# Nanobody variants against an Actinomycetes acyl carrier protein

Target, an acyl carrier protein from Actinomycetes: MYEQLKAIMVDVLLLDADSVHPDATLEEAGIDSLAVVELSLVLSQHHGIEITDDELIELDRVTDIAALMEQRTGL

Starting nanobody, numbered sequentially rather than by an antibody scheme: QVQLQESGGGLVQPGGSLRLSCAASGSIISNYLTGWYRQPPGKQREWVATISRAGDLHYADSVKGRFAISRDNAKNTVYLQMNDLKPEDTAVYYCNALARYDDSWGQGTQVTVSS

Folding the sequences together gives this model.
């Protein structure tokens, strides 16, 4: 999940690849309120993973997002 | 906006192989997070494989070791090589190119795996 999350964050959200790592805080990775809305939409539309922007904004680190994605995978 | 056209689908026996092509026009495909998705009969569309702008490859667990995504920048085309095909791989296969302000899909190509 993390590698797929990083691909979305870098290629779609245009976050700095050097700032995106598992232990980064959302702030260190450059994830703001707009980015969480965009991320929520991509996860739903392309991967069928339902996580709201409200849930994303409450997470602390990038690895927490990947863990929630694994928990919410519809398979 | 990038325009995508899939080709290479067809009818194949179990264990067979197909190569799908996704030809892009209107933009350079290597500027996108590009991937293949499939919609099996009566089911929701599901992710199959992705190639990042940097060329990193990602696969769904159900296709790892059997499918290979690749990109030919000179031809502005992304491929999906499908080997060891199973009846469960029967679906309409879609190419997607995703960037911040462009989420473009092809029309789809049918792959049928049957005896």

All structures and binding changes described here are computational predictions, not experimental observations.

1. L33M/R53S changes two binder loops. L33 in CDR1 rests against target A7, I8 and V12, while R53 in CDR2 lies against target D11 and forms a backbone hydrogen bond with it. The pair is expected to reduce affinity, so the starting design remains the parent sequence. M33 trades V12 for D11, and S53 keeps the backbone bond but replaces packing with another hydrogen bond to D11. Lost nonpolar contact may be the cost, though neither mutation can be blamed alone.

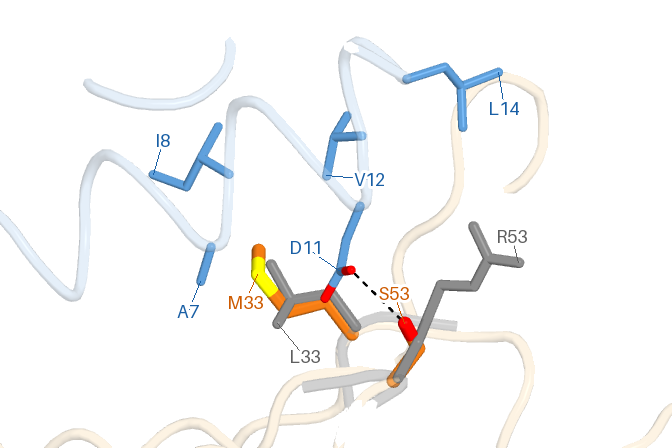
L33M/R53S with target A7, I8, D11, V12 and L14, showing old side chains in gray, new ones in orange and target residues in blue. These views use one predicted model apiece and draw its polar contacts as dashes; some don't hold up in repeat predictions, and the text doesn't count them.

2. In S52Y/L98R, the CDR2 serine only grazes target D11, whereas the CDR3 leucine sits against target V12, V42 and H46. This variant is computed to be unfavorable. The binder docks differently, with Y52 against target V12 and E38, and R98 just brushing L34, V37 and L41. A charged side chain may suit the leucine's largely nonpolar site poorly, but the tyrosine could also drive the shift.

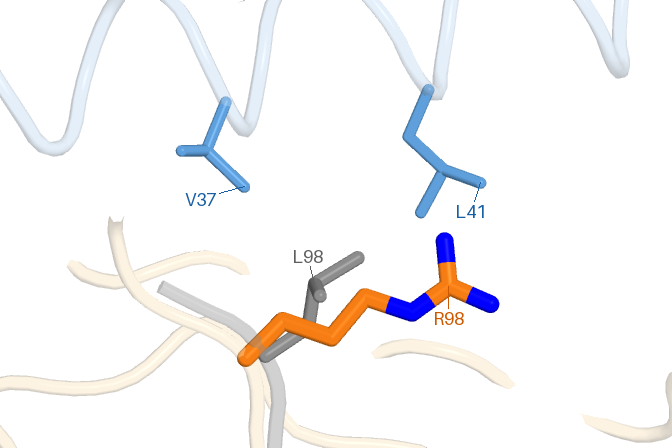
L98R with target V37 and L41, the old binder superimposed on the new pose.

3. N96A/L98I replaces a CDR3 asparagine that hydrogen-bonds to target H46, along with the leucine contacting target V12, V42 and H46. Affinity is expected to drop sharply. The model cannot place this variant reliably, so its contacts are unknown. Alanine cannot make a side-chain hydrogen bond, and isoleucine branches closer to the backbone than leucine; either change could upset the fit around H46.

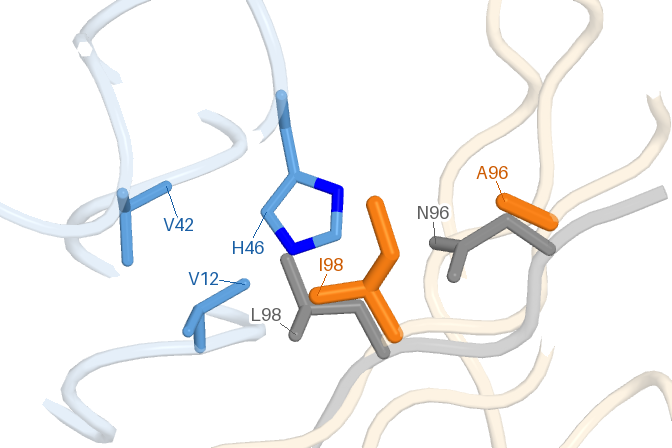
N96A/L98I with target V12, V42 and H46.

4. S52M lengthens the binder residue that just reaches target D11. The mutation is computed to be unfavorable. M52 meets target A7, V10 and D11, and binder L33 gains contact with D11, but binder R100 loses its contact with target L14. The added bulk may nudge the binder out of its preferred seating, so that a local gain costs contact elsewhere.

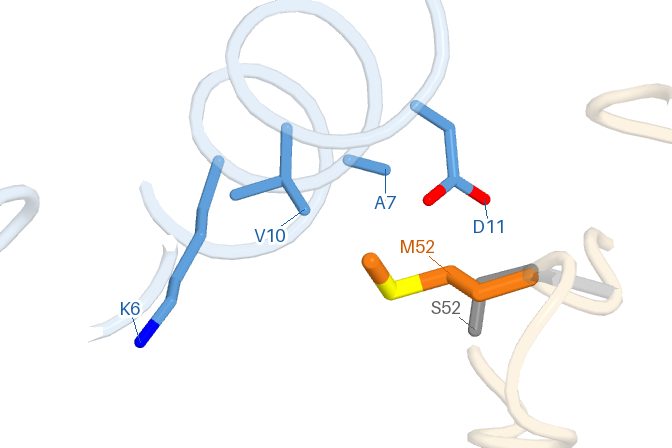
S52M with target K6, A7, V10 and D11.

5. N96Q adds one methylene to the binder side chain that hydrogen-bonds to target H46. It is expected to reduce affinity greatly, and no dependable binding geometry emerges. Because glutamine retains the amide, the result suggests that the reach and placement of this group matter, and that similar chemistry is not enough.

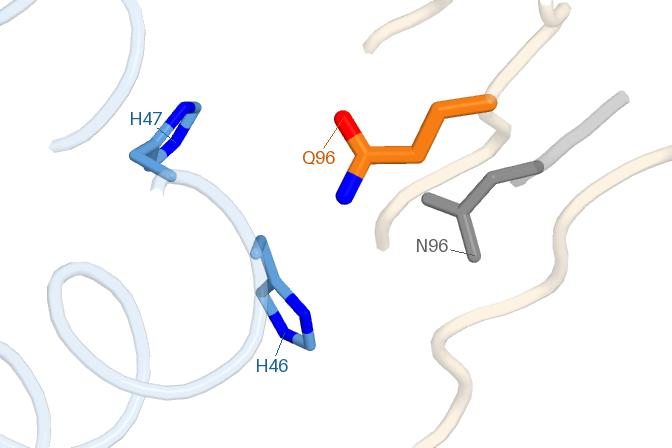
N96Q with target H46 and H47.

6. A99F puts an aromatic ring in CDR3, where alanine makes only marginal contact with target V12. The change is computed to be strongly unfavorable, and the arrangement of the complex becomes uncertain. A lightly contacting residue need not have free space beside it: the ring may crowd the interface or distort the loop between binder L98 and R100.

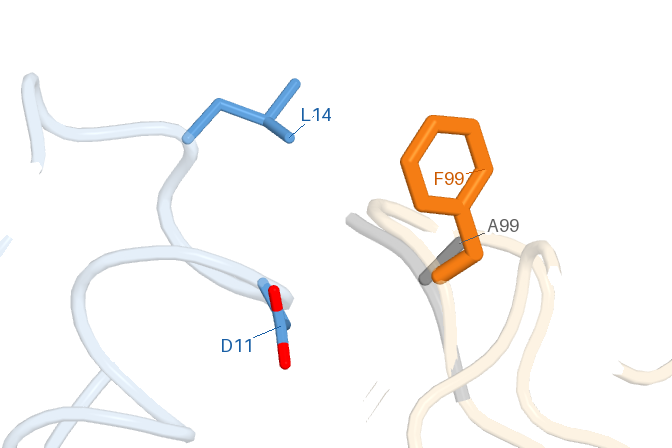
A99F with target D11 and L14.

7. L33Y/R100W replaces the leucine lying on target A7, I8 and V12, and the CDR3 arginine that contacts target L14 and forms a salt bridge with E38. Predicted affinity is about the same, and the parent sequence is retained. Y33 keeps the leucine's contacts, adds target D11 and hydrogen-bonds to H47. W100 spreads over target L13, L14, L34 and E38, while binder H58 picks up target Q4. These gains may offset the lost salt bridge, although the two mutations' effects cannot be separated.

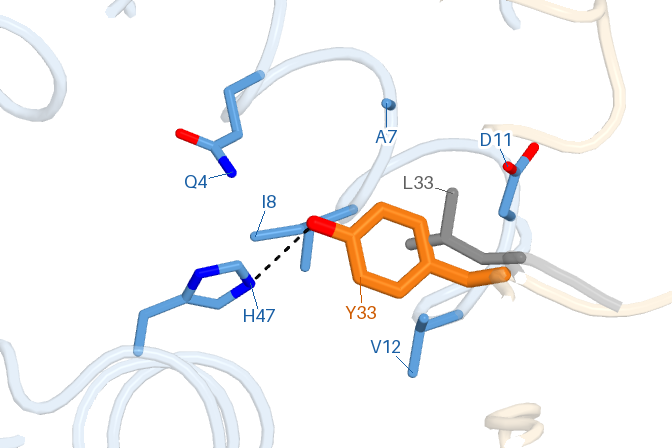
L33Y with target Q4, A7, I8, D11, V12 and H47.

8. A99L places a branched aliphatic side chain at the binder position that skims target V12. A large reduction in affinity is expected. As with phenylalanine, the model finds no convincing way to dock the binder. Two differently shaped hydrophobic residues giving the same result point to a size limit at position 99.

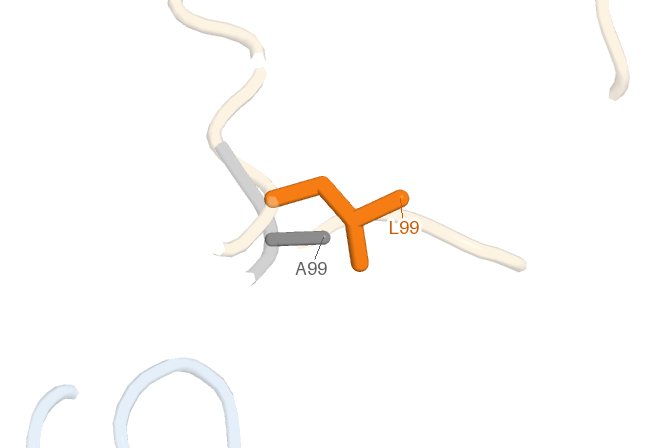
A99L, with no target residue near enough to be drawn.

9. R100I exchanges the binder arginine, which touches target L14 and pairs with E38, for a shorter nonpolar residue. This is computed to be highly unfavorable, leaving no trustworthy structure to inspect. Isoleucine has no charge to offer E38 and probably lacks the reach to compensate with broad packing, as tryptophan may have done.

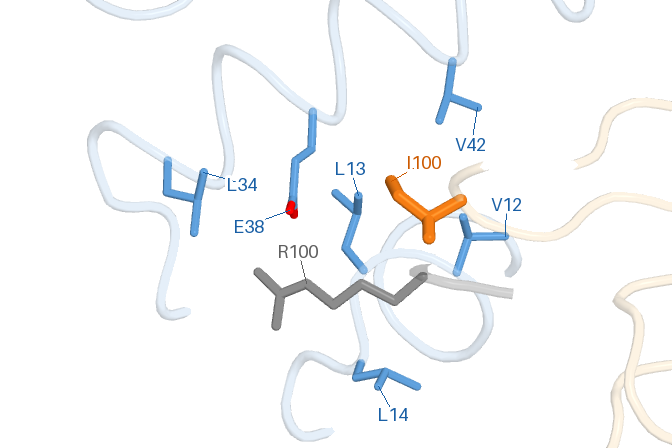
R100I with target V12, L13, L14, L34, E38 and V42.

10. R100G removes altogether the binder side chain that spans target L14 and E38. The mutation is expected to reduce affinity severely, and the binding mode is unresolved. Glycine gives up both the packing and the salt bridge and may also loosen CDR3. Together with the isoleucine result, this suggests that R100 is an anchor.

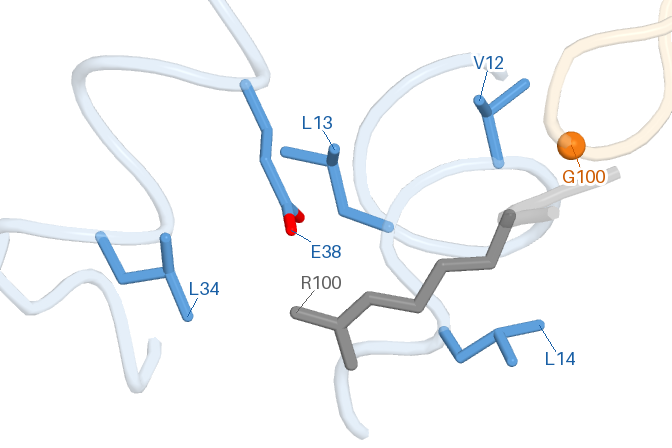
R100G with target V12, L13, L14, L34 and E38.

11. R53K/A99S alters the binder arginine held against target D11 by packing and a backbone hydrogen bond, and the alanine at the edge of target V12. The pair is expected to enhance affinity, and this variant becomes the parent sequence. K53 engages D11 just as arginine did, and S99 still hardly reaches V12, so the contacts do not explain the gain. A small polar residue might favor a useful CDR3 conformation, but this variant alone cannot assign the credit.

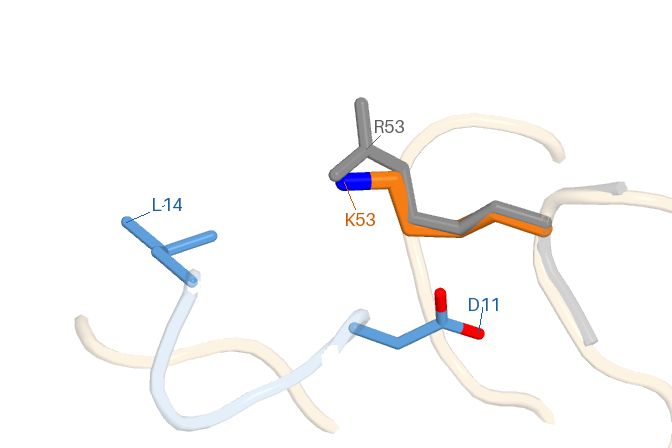
R53K with target D11 and L14.

12. N96E/L98Y changes two binder residues that meet target H46: the hydrogen-bonding asparagine and the leucine that also covers target V12 and V42. Against the new parent sequence, the variant is computed to be very unfavorable. Its position on the target cannot be assigned with confidence. Both replacements are larger and one adds a negative charge, so crowding or an unsatisfied charge near H46 is plausible.

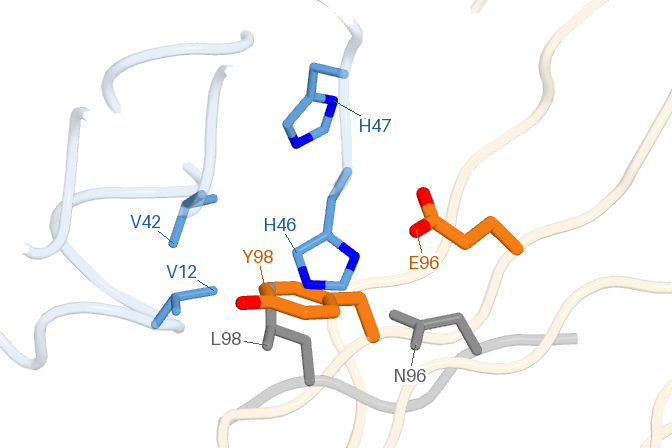
N96E/L98Y with target V12, V42, H46 and H47.

13. I28T/K53R alters a CDR1 isoleucine with no persistent target contact and reverts the lysine that lies against target D11. Essentially no change in affinity is expected, and neither mutation is carried forward. T28 likewise makes no lasting contact, while R53 preserves the packing and backbone hydrogen bond with D11. Both substitutions appear to leave the interface undisturbed.

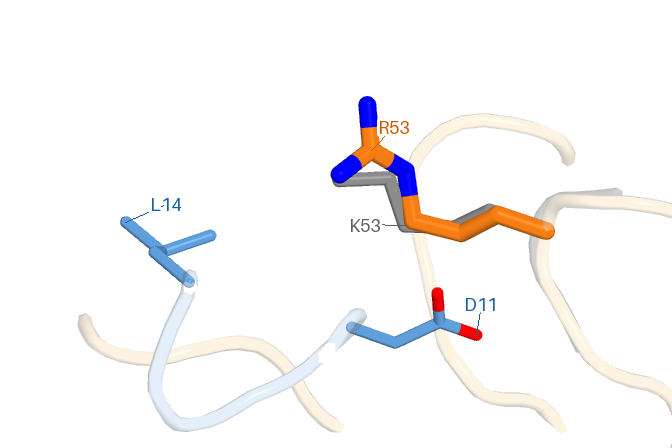
K53R, from the I28T/K53R variant, with target D11 and L14.

14. K53R alone restores the original binder residue facing target D11, with S99 left in place. It is computed to be about neutral, so the parent sequence keeps lysine. Arginine makes the same contacts, as is reasonable for another long, positively charged side chain. Since the two are interchangeable here, the predicted gain in variant 11 most likely comes from A99S.

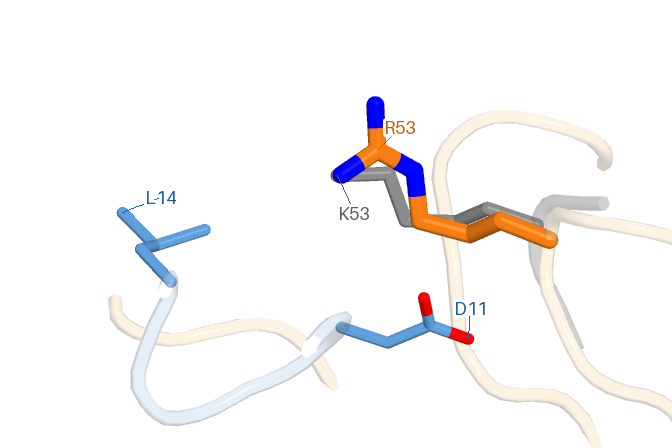
K53R with target D11 and L14.

15. N96H/R100Y introduces rings in place of the binder's hydrogen-bond partner for target H46 and the arginine that engages target L14 and E38. The combination is expected to reduce affinity substantially, and the model settles on no reliable complex. Histidine may not reproduce the asparagine's geometry, and tyrosine cannot form the salt bridge. How much each contributes is unknown.

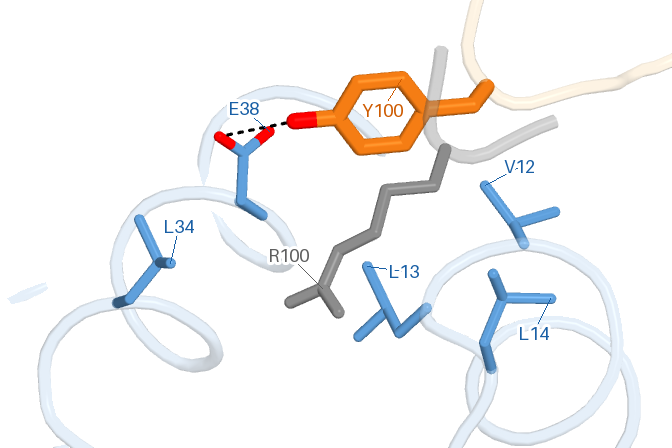
R100Y with target V12, L13, L14, L34 and E38.

16. H58M replaces a CDR2 histidine that leans on target E3. The mutation is computed to be favorable and joins R53K/A99S in the parent sequence. M58 keeps the E3 contact and extends along the target's first helix to Q4 and A7. A flexible, nonpolar chain probably follows this surface better than a rigid ring, covering the alanine and the aliphatic parts of its polar neighbors.

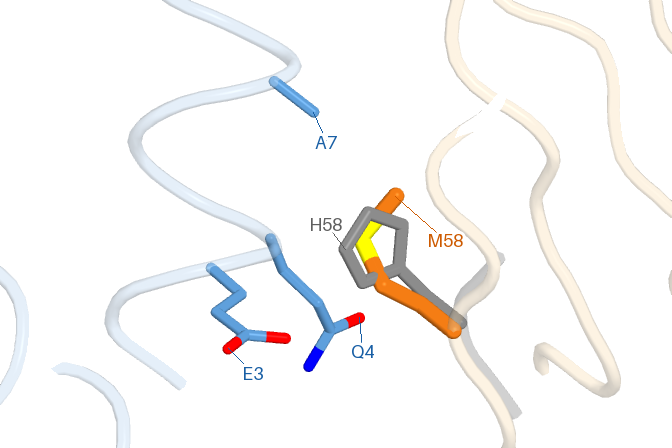
H58M with target E3, Q4 and A7.

17. K53R, now in the presence of M58, again swaps the binder lysine that rests on target D11 and shares a backbone hydrogen bond with it. Expected affinity is roughly unchanged, and K53 stays. R53 retains both interactions, suggesting that the change elsewhere in CDR2 creates no preference between the two basic residues.

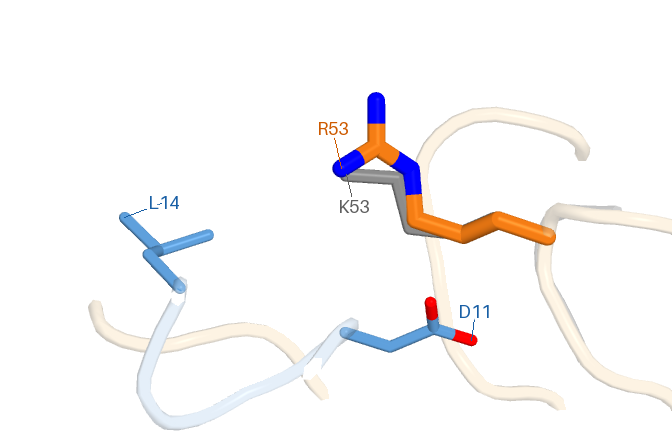
K53R in the M58 background, with target D11 and L14.

18. L98F enlarges the binder side chain nestled among target V12, V42 and H46. It is computed to be strongly unfavorable. F98 touches the same target residues, so the identity of its partners does not account for the loss. The likely issue is shape, with a broad, flat ring fitting poorly where leucine sits between the target's helices.

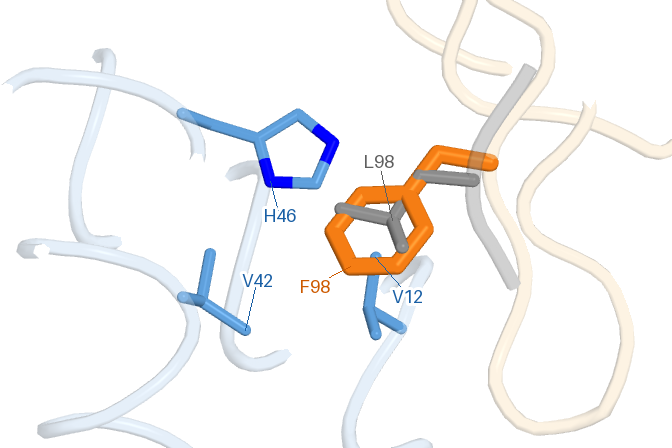
L98F with target V12, V42 and H46.

19. R100Y/D103T replaces the arginine that contacts target L14 and pairs with E38, and a CDR3 aspartate that hydrogen-bonds to target H46. The variant is expected to reduce affinity greatly and is not kept. Y100 still lies against L14 but has no salt bridge, and T103 makes no sustained contact with the target. Losing both polar interactions is the probable cause, though their shares cannot be separated.

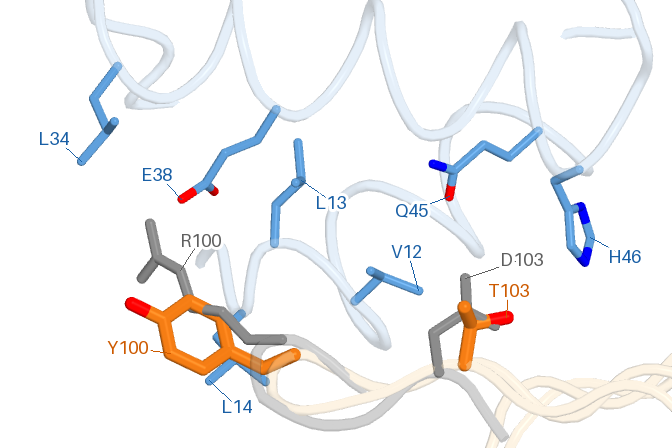
R100Y/D103T with target V12, L13, L14, L34, E38, Q45 and H46.

The best design overall carries R53K/H58M/A99S. It is computed to be far more favorable than the starting nanobody, and its interface is predicted with confidence.

Final sequence: QVQLQESGGGLVQPGGSLRLSCAASGSIISNYLTGWYRQPPGKQREWVATISKAGDLMYADSVKGRFAISRDNAKNTVYLQMNDLKPEDTAVYYCNALSRYDDSWGQGTQVTVSS

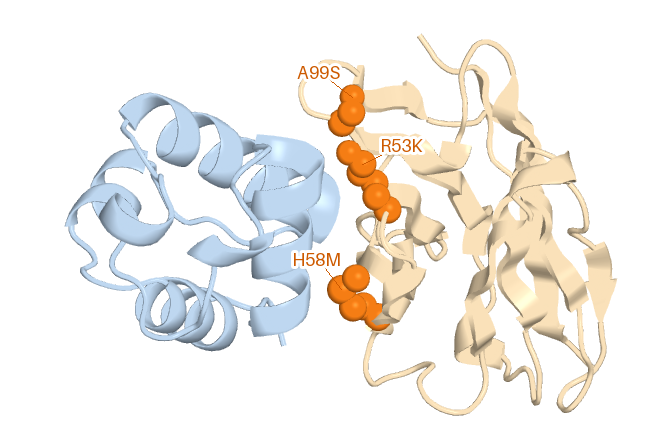
The final complex, with the target in pale blue, the binder in pale orange and side chains that differ from the start as orange spheres.

The predictions favor a binder that covers the target's first helix, from E3 to V12, while holding target H46 from several sides. In CDR3, N96 and D103 hydrogen-bond to H46, and L98 links it to target V12 and V42. The binder framework contributes too, with Y37 and W105 against H46, and W47 against target Q4 and H47. Asparagine at 96 and leucine at 98 are best preserved, since even glutamine and phenylalanine, respectively, bring large predicted losses. The case for keeping D103 rests on a double mutation.

At binder position 100, the predictions support arginine, which reaches both target L14 and E38. Isoleucine and glycine are strongly disfavored, and tryptophan is tolerated in the one setting tried, alongside L33Y. Position 99 should stay small, with serine apparently preferred to alanine.

Along the target's first helix, the model favors hydrophobic coverage of A7, I8 and V12 from binder position 33, either lysine or arginine at binder position 53 beside target D11, and methionine over histidine at binder position 58. The changes to avoid in the binder are added bulk at 52, 98 or 99, altered geometry at 96, and removal of the salt bridge to target E38 without compensating contacts.